The surface covered by the starting antibody Fv ran across neighboring helices and a short connecting loop of SutR, an HTH-type transcriptional regulator from Comamonadaceae. All structures and binding outcomes described here were computed, not measured.

Target sequence: MNAFVEDFGVAVRQLREAHGWSQEQLAERSDLNRSYVGEVERGRVIPSIVTAHKLATALEINIVHLLSRCEQLGQSRLARRINLAAIAC

Starting design: VH: QVQLVQSGAEVKKPGASVKLSCKASGFNFGIAFTSWVRQAPGQGLEWMGEIFPLWGDTNYAQKFQGRVTITADTSTSTAYMELSSLRSEDTAVYYCARGLNIYDYSSPSLGSGGLDSWGQGTLVTVSS VL: DIQMTQSPSSLSASVGDKVTITCHASQGISNYLAWYQQKPGKAPKPLIYAASSLHSGVPSRFSGGGSGADYTLTISSLQPEDFATYYCQQSYSTPYTFGQGTKVEIK

Structure prediction before any mutation:
Amino acid sequence: MNAFVEDFGVAVRQLREAHGWSQEQLAERSDLNRSYVGEVERGRVIPSIVTAHKLATALEINIVHLLSRCEQLGQSRLARRINLAAIAC
Amino acid sequence: QVQLVQSGAEVKKPGASVKLSCKASGFNFGIAFTSWVRQAPGQGLEWMGEIFPLWGDTNYAQKFQGRVTITADTSTSTAYMELSSLRSEDTAVYYCARGLNIYDYSSPSLGSGGLDSWGQGTLVTVSS
Amino acid sequence: DIQMTQSPSSLSASVGDKVTITCHASQGISNYLAWYQQKPGKAPKPLIYAASSLHSGVPSRFSGGGSGADYTLTISSLQPEDFATYYCQQSYSTPYTFGQGTKVEIK
């Protein structure tokens, strides 16, 4: 599974949980299927640009900010991998 | 009701640091930007930086880069601003303010919508 | 950084006058412009966002206009409570810079 798609799902979940919403509530606000929202959050599906925009609008966040968070999550994974490699021979 | 309540006035000597607080209520603190703006006596407004509390993302004005640190605690709905290496020129009233989110793609820009709620301000005096 | 220049720096006016304050950005800012009113000893009060949209509770005598790099705040009939300093702010790109302010005084 693509790590960026997983990071996108994490960012969406973090925002939804910060709103205090269920996946069903996010699905209703974004005009998406509840099961599909669950799959997006788990990184099991690759959302289209239009789907990503619907999610950003529903979550009340600029889509560029949301995607920038995905990049930040990837950078954090790289930093942890470098630290683990330094420990291991 | 949206409210931002700031910590009390501070007197500092040159070279010291100050850390100000801004407690938010009446809105979802984690998903709204919090900005810090200062105003020297008799002078205009100066934007210092902002934070998105949920993720800790910060943006700082280049003038303050390296001296300012903005943090947030979502569990207490409180933003903080720390300014180090204080000089007399840092004497000012410091405001926190909530940023208005713009997420409508009908505009070609990615900017914010301005500051729609302000704290009462905190006077920081830097004198020897 | 985007420089914001207000004009005039100060003005004297009477109750009932029409007042126009201008704000010039050093580049286009796509209507990401806010206006604030500030009275001595008080925090700034938001008036206008998105160049022309009134904040809740702001009297209709206030209006915003302009586009691109040039914007205006108009007070159609000045009231005693409108004597204050007014600031514009661009919110197009960080740092979100303010104009230097325009002081509106009693004539």

Residues are numbered sequentially along each chain, without an antibody numbering scheme. Binder residues carry a chain label, VH or VL. Each mutant was built on and compared with the template, the best design up to that point.

## VH Y103->H

VH Y103, in CDR-H3, lay against target T57, E60 and I61. With VH Y103->H, predicted binding held steady, and the template was kept. Histidine still reached E60 and I61 but not T57, suggesting that the full length of tyrosine was dispensable.

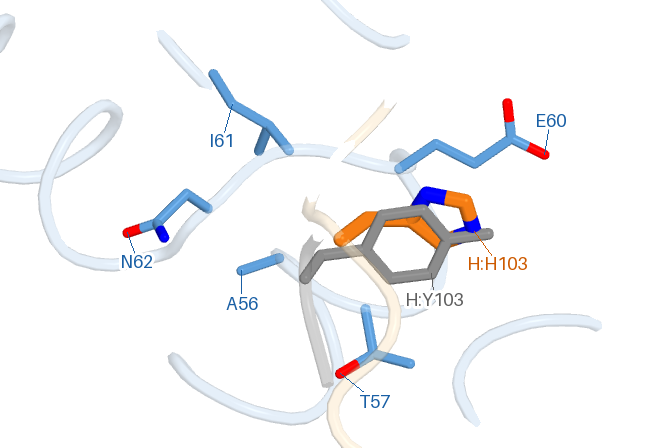
VH Y103->H beside target T57, E60 and I61, with the old side chain in gray, the new one in orange and target residues in blue. Here and below, any dashes link polar atoms that lie close in one sampled model; only those that persist from model to model count as bonds in the text.

## VH G30->L

VH G30, in CDR-H1, had no stable contact with the target. With VH G30->L included, the binder was predicted to outbind the template, and this mutant replaced it. Leucine settled against target A18, probably burying a small nonpolar patch that glycine had left open.

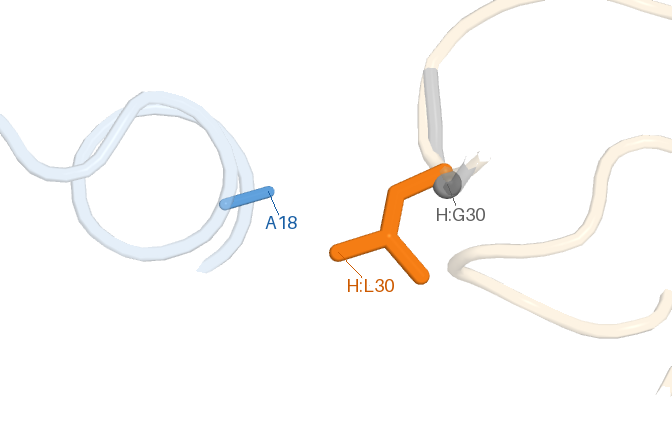
VH G30->L beside target A18.

## VH I31->W/G111->R

VH I31 rested on target H19, while VH G111 in CDR-H3 only grazed target N62. Prediction placed VH I31->W/G111->R far below the template. No reliable binding pose emerged. Either large side chain could have crowded the interface, but their effects were not separated.

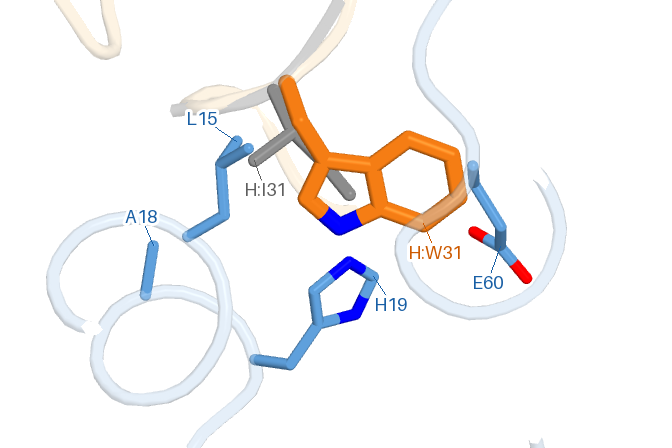
VH I31->W, with the mutant laid onto the template's pose, near target L15, A18, H19 and E60.

## VH G111->Q

VH G111 sat just within reach of target N62. The VH G111->Q mutant was expected to bind about as tightly as the template, which stayed in place. Glutamine found no lasting partner, so it apparently had little to add.

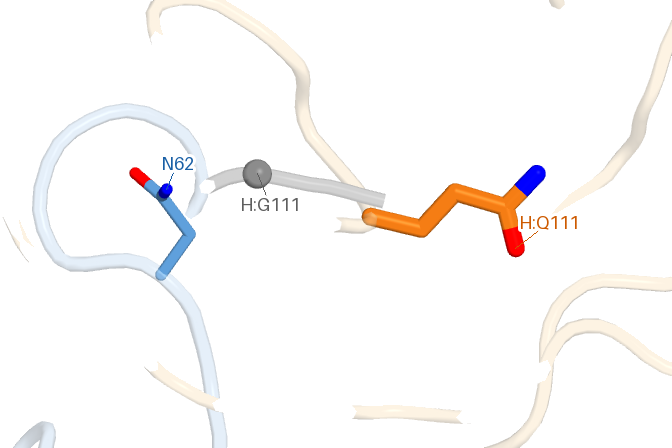
VH G111->Q near target N62.

## VH I31->H/F33->Y

In CDR-H1, VH I31 touched target H19 and VH F33 touched target H65. VH I31->H/F33->Y made for a much worse predicted binder, and its pose was uncertain. Both mutations put polar groups into nonpolar side chains at the interface, a possible cost that could not be assigned to either alone.

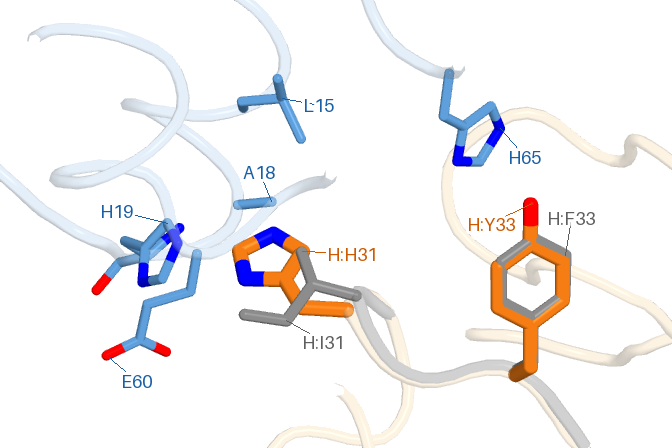
VH I31->H/F33->Y, laid onto the template's pose, near target A18, H19 and H65.

## VH L30->Y

VH L30 covered target A18. With VH L30->Y, predicted binding deteriorated relative to the template. Tyrosine still met A18, but VH Y103 lost its contact with target I61. The larger ring may have shifted the binder without gaining more from so small a partner.

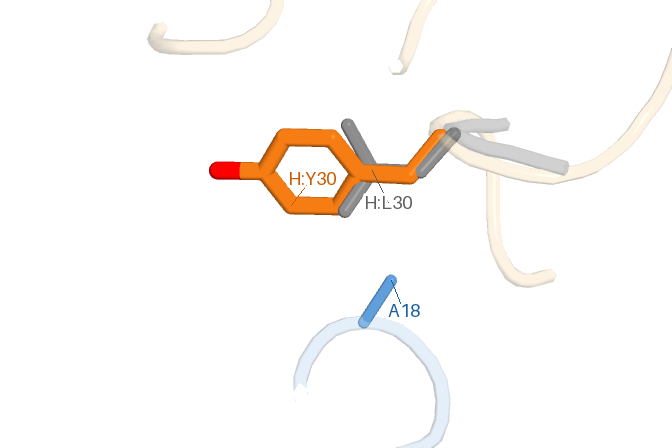
VH L30->Y beside target A18.

## VH N28->V

VH N28, in CDR-H1, formed a hydrogen bond to the backbone of target A18. A binder carrying VH N28->V was predicted to underperform the template. Valine merely brushed A18, and its inability to make a side-chain hydrogen bond was the likely cause.

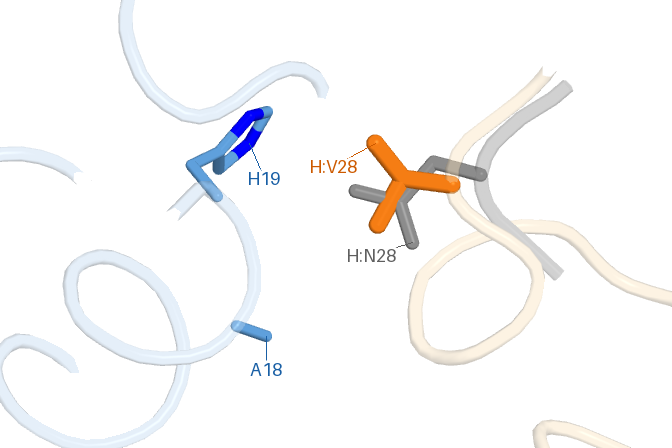
VH N28->V near target A18 and H19.

## VH Y103->L

VH Y103 spanned target T57, E60 and I61. Prediction put VH Y103->L level with the template, which was retained. Leucine kept E60 and I61 and exchanged T57 for N62. Together with the histidine mutant, this suggested a tolerant position that did not need an aromatic ring.

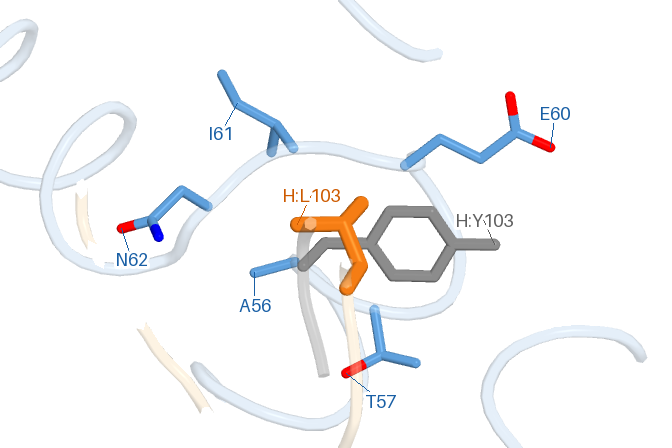
VH Y103->L beside target T57, E60, I61 and N62.

## VH Y105->D/P108->S

In CDR-H3, VH Y105 leaned on target H53, and VH P108 had no persistent target contact. The VH Y105->D/P108->S mutant was expected to bind more tightly and became the template.

The aspartate made no stable contact, but VH S108 formed a backbone hydrogen bond with H53. VH L110 gained contacts with target E60 and I61 and a backbone hydrogen bond with N62, while VH Y103 let go of I61. Replacing proline frees a backbone NH and relaxes a conformational restraint, which may have let the loop reseat, although neither mutation was tested alone.

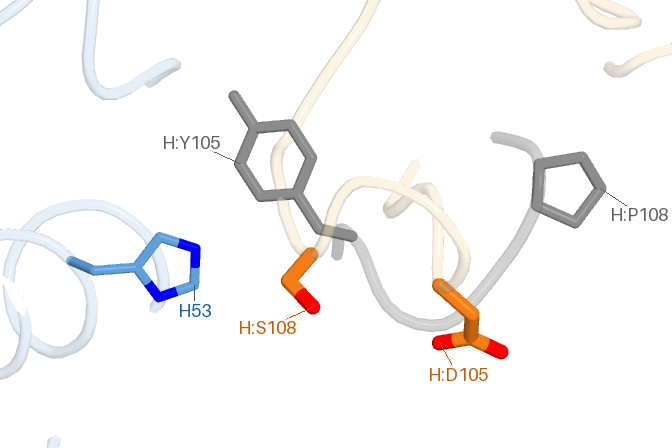
VH Y105->D/P108->S near target H53, with the old binder laid onto the new pose.

## VH F33->I/N101->H

VH F33 contacted target H65, and VH N101 in CDR-H3 was hydrogen-bonded to the backbone of target E60. VH F33->I/N101->H gave a far poorer predicted binder.

Isoleucine lost hold of H65. The new histidine touched target I61, N62 and H65 and bonded to the N62 backbone. Meanwhile, VH S108 lost its bond to target H53, and VH L110 left E60 and I61. The new contacts apparently could not offset the lost ring contact and the disturbed loop.

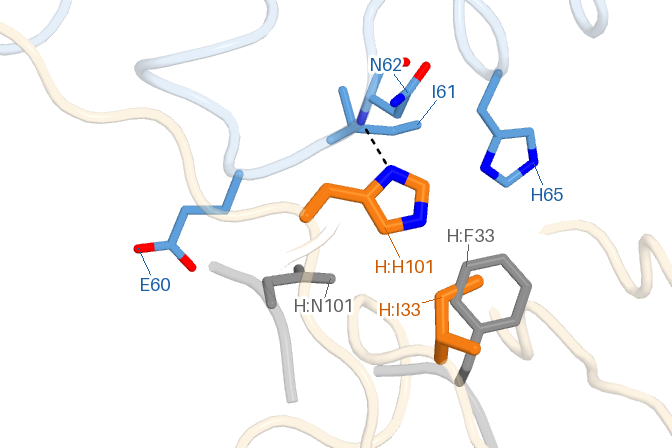
VH F33->I/N101->H near target E60, I61, N62 and H65.

## VH F52->H

VH F52, in CDR-H2, lay against target L15, I61 and H65. With VH F52->H, computed binding fell sharply relative to the template. Histidine retained only H65, although VH D57 gained a salt bridge with target R69. A smaller, polar ring was probably a poor match for the hydrophobic L15 and I61.

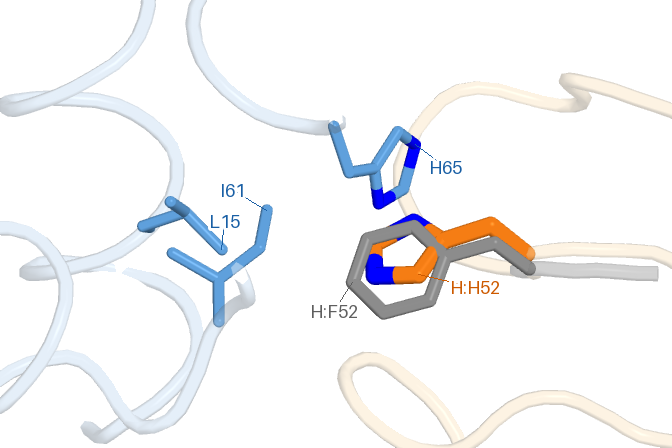
VH F52->H beside target L15, I61 and H65.

## VH L54->F

VH L54, in CDR-H2, nestled against Q14, L15 and A18 on one target helix. With VH L54->F present, the binder was predicted to trail the template by a wide margin. Phenylalanine touched the same residues, so the contacts did not explain the drop. The rigid ring may have fitted less comfortably.

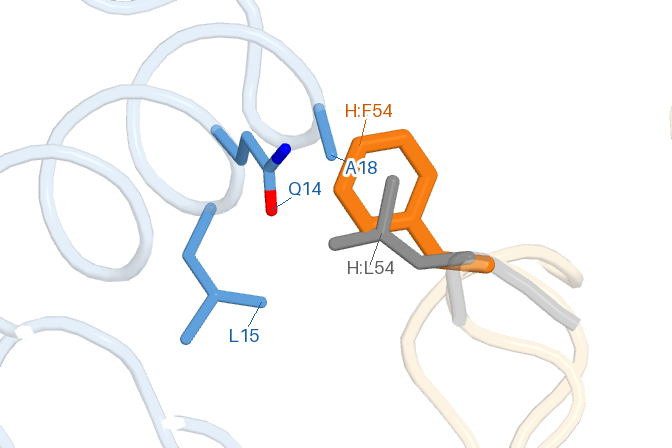
VH L54->F beside target Q14, L15 and A18.

## VH I31->Y

VH I31 adjoined target H19. Prediction ranked VH I31->Y far beneath the template, and no dependable pose was found. This time the mutation at position 31 stood alone. In line with the tryptophan and histidine double mutants, it suggested too little room there for a ring.

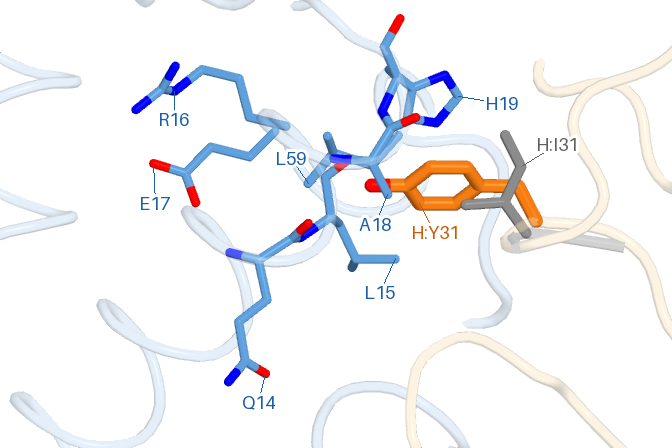
VH I31->Y, laid onto the template's pose, near target L15, A18, H19 and L59.

## VH W55->I

VH W55, in CDR-H2, touched target A11, L15, I61, H65 and R69 and was hydrogen-bonded to target Q14. The VH W55->I mutant was expected to bind much less tightly than the template, and it could not be positioned with confidence. Isoleucine lacks both the broad face and the NH of the indole, so it probably could not bridge the helices.

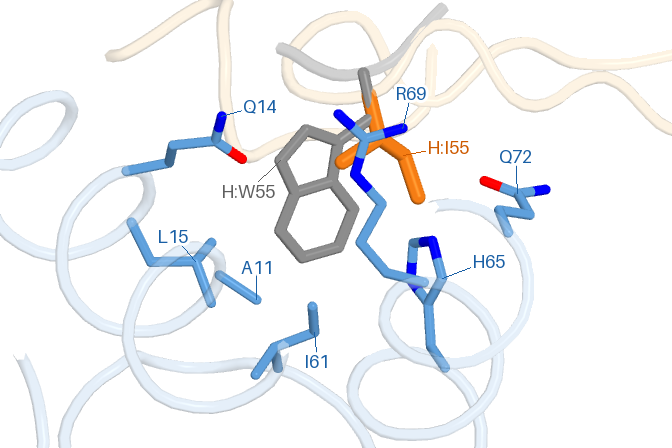
VH W55->I, laid onto the template's pose, near target A11, Q14, L15, I61, H65 and R69.

## VH L54->R/D57->N

VH L54 sat against target Q14, L15 and A18, and VH D57 in CDR-H2 formed a hydrogen bond with target H65. VH L54->R/D57->N made for a much weaker predicted binder, without a trustworthy pose. A long, charged arginine on a largely nonpolar patch was a plausible cause, but the asparagine could also have contributed.

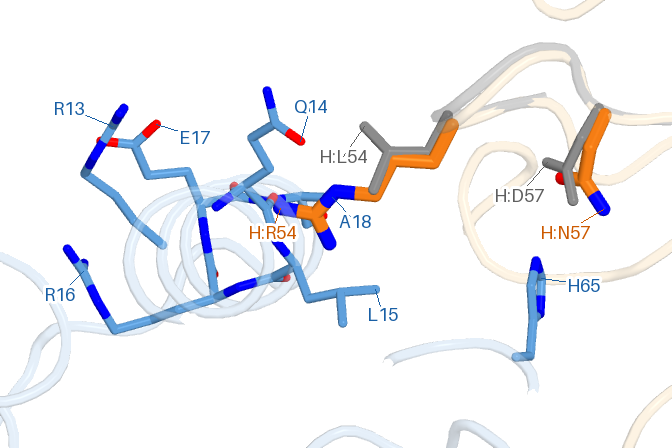
VH L54->R/D57->N, laid onto the template's pose, near target Q14, L15, A18 and H65.

## VH D57->F/L110->V

VH D57 bonded to target H65, while VH L110 touched target E60 and I61 and made a backbone hydrogen bond with N62. With VH D57->F/L110->V, predicted binding was essentially unchanged, and the template remained.

Valine preserved the leucine's contacts. Phenylalanine gave up the hydrogen bond but spread over target H65, S68, R69 and Q72. VH W55 gained target L66 and a backbone hydrogen bond with Q72, and VH I31 replaced VH L30 against target A18. VH F52, however, lost target L15 and H65. Gains and losses seemed to cancel.

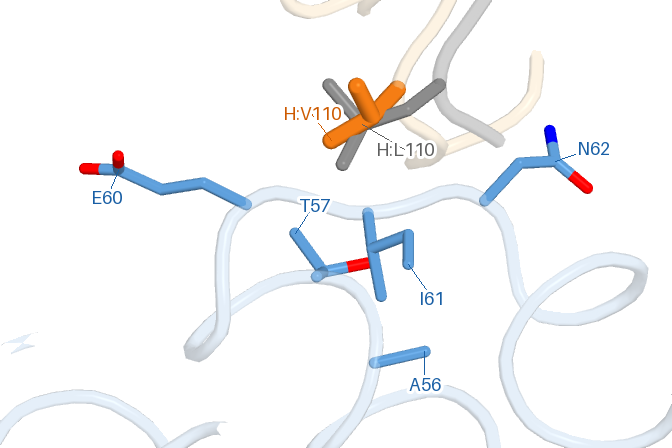
VH L110->V beside target E60, I61 and N62.

## VH I31->V/L110->Y

VH I31 met target H19, and VH L110 lay along target E60 and I61 with its backbone bond to N62. The binder bearing VH I31->V/L110->Y was predicted to outperform the template and took its place.

Valine kept H19. Tyrosine kept the leucine's interactions and extended to target T57, although VH F52 lost I61. Wider coverage by the ring, a roomier fit at VH position 31, or both could have accounted for the gain.

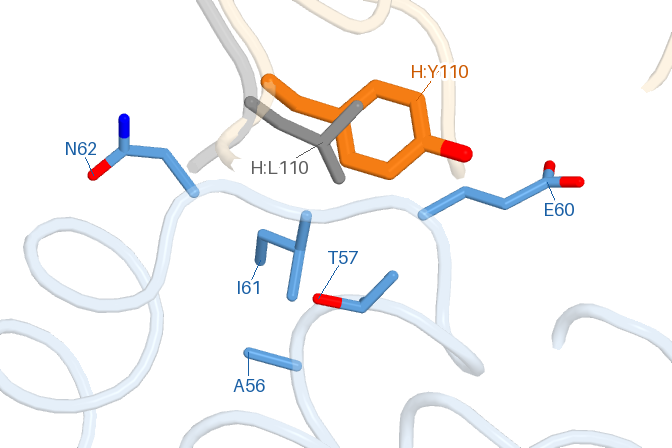
VH L110->Y beside target T57, E60, I61 and N62.

## VH F33->L/Y110->R

VH F33 rested against target H65, and VH Y110 covered target T57, E60 and I61 while bonding to N62 through the backbone. Prediction placed VH F33->L/Y110->R far below the template.

Leucine did not hold H65, and arginine only skimmed N62, forming no salt bridge with E60. VH Y103 lost target T57, and VH S108 lost its bond to target H53. VH F52 regained I61 and VH D57 paired with target R69, but these apparently could not make up for the loss of both rings.

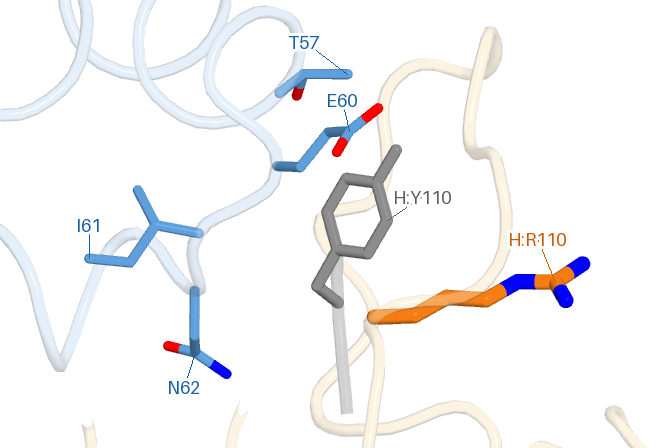
VH Y110->R near target T57, E60, I61 and N62.

## What the predictions favored

The best design combined VH G30->L/I31->V/Y105->D/P108->S/L110->Y with an unchanged VL. It was predicted to bind far better than the starting design, with a confidently modelled interface.

Final design: VH: QVQLVQSGAEVKKPGASVKLSCKASGFNFLVAFTSWVRQAPGQGLEWMGEIFPLWGDTNYAQKFQGRVTITADTSTSTAYMELSSLRSEDTAVYYCARGLNIYDDSSSSYGSGGLDSWGQGTLVTVSS VL: DIQMTQSPSSLSASVGDKVTITCHASQGISNYLAWYQQKPGKAPKPLIYAASSLHSGVPSRFSGGGSGADYTLTISSLQPEDFATYYCQQSYSTPYTFGQGTKVEIK

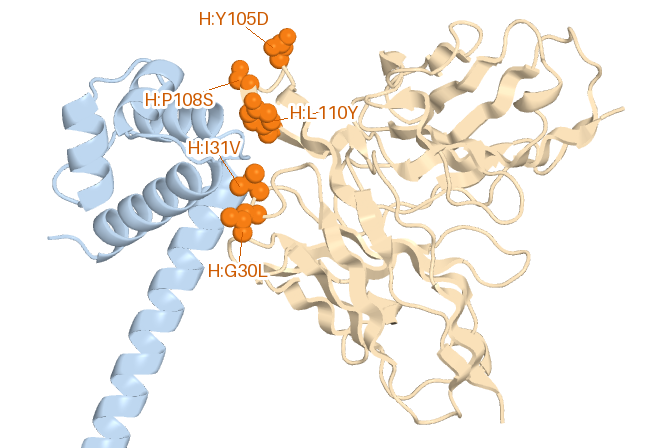
The whole final complex, with the target in pale blue, the binder in pale orange and side chains that differ from the start as orange spheres.

Around target L15, I61 and H65, the predictions favored a hydrophobic core of VH F52, L54 and W55, with the tryptophan also bonding to target Q14. Phenylalanine at VH 33 was preferred against target H65, though it was only ever replaced in double mutants. Target A18 and H19 were best served by a hydrogen-bonding asparagine at VH 28, leucine at VH 30 and a compact aliphatic residue at VH 31.

From target H53 to N62, the favored CDR-H3 combined backbone hydrogen bonds from VH S108 and Y110, the bond from VH N101 to the E60 backbone, and an uncharged side chain at VH 110, which was tyrosine in the best design. VH 103 and 111, and apparently VH 57, allowed some variation.

The predictions argued against rings at VH 30, 31 and 54, a polar ring at VH 52, a smaller side chain at VH 55, and loss of the hydrogen bond at VH 28. Arginine at VH 54, 110 or 111 also warranted caution, although each was seen only alongside another mutation.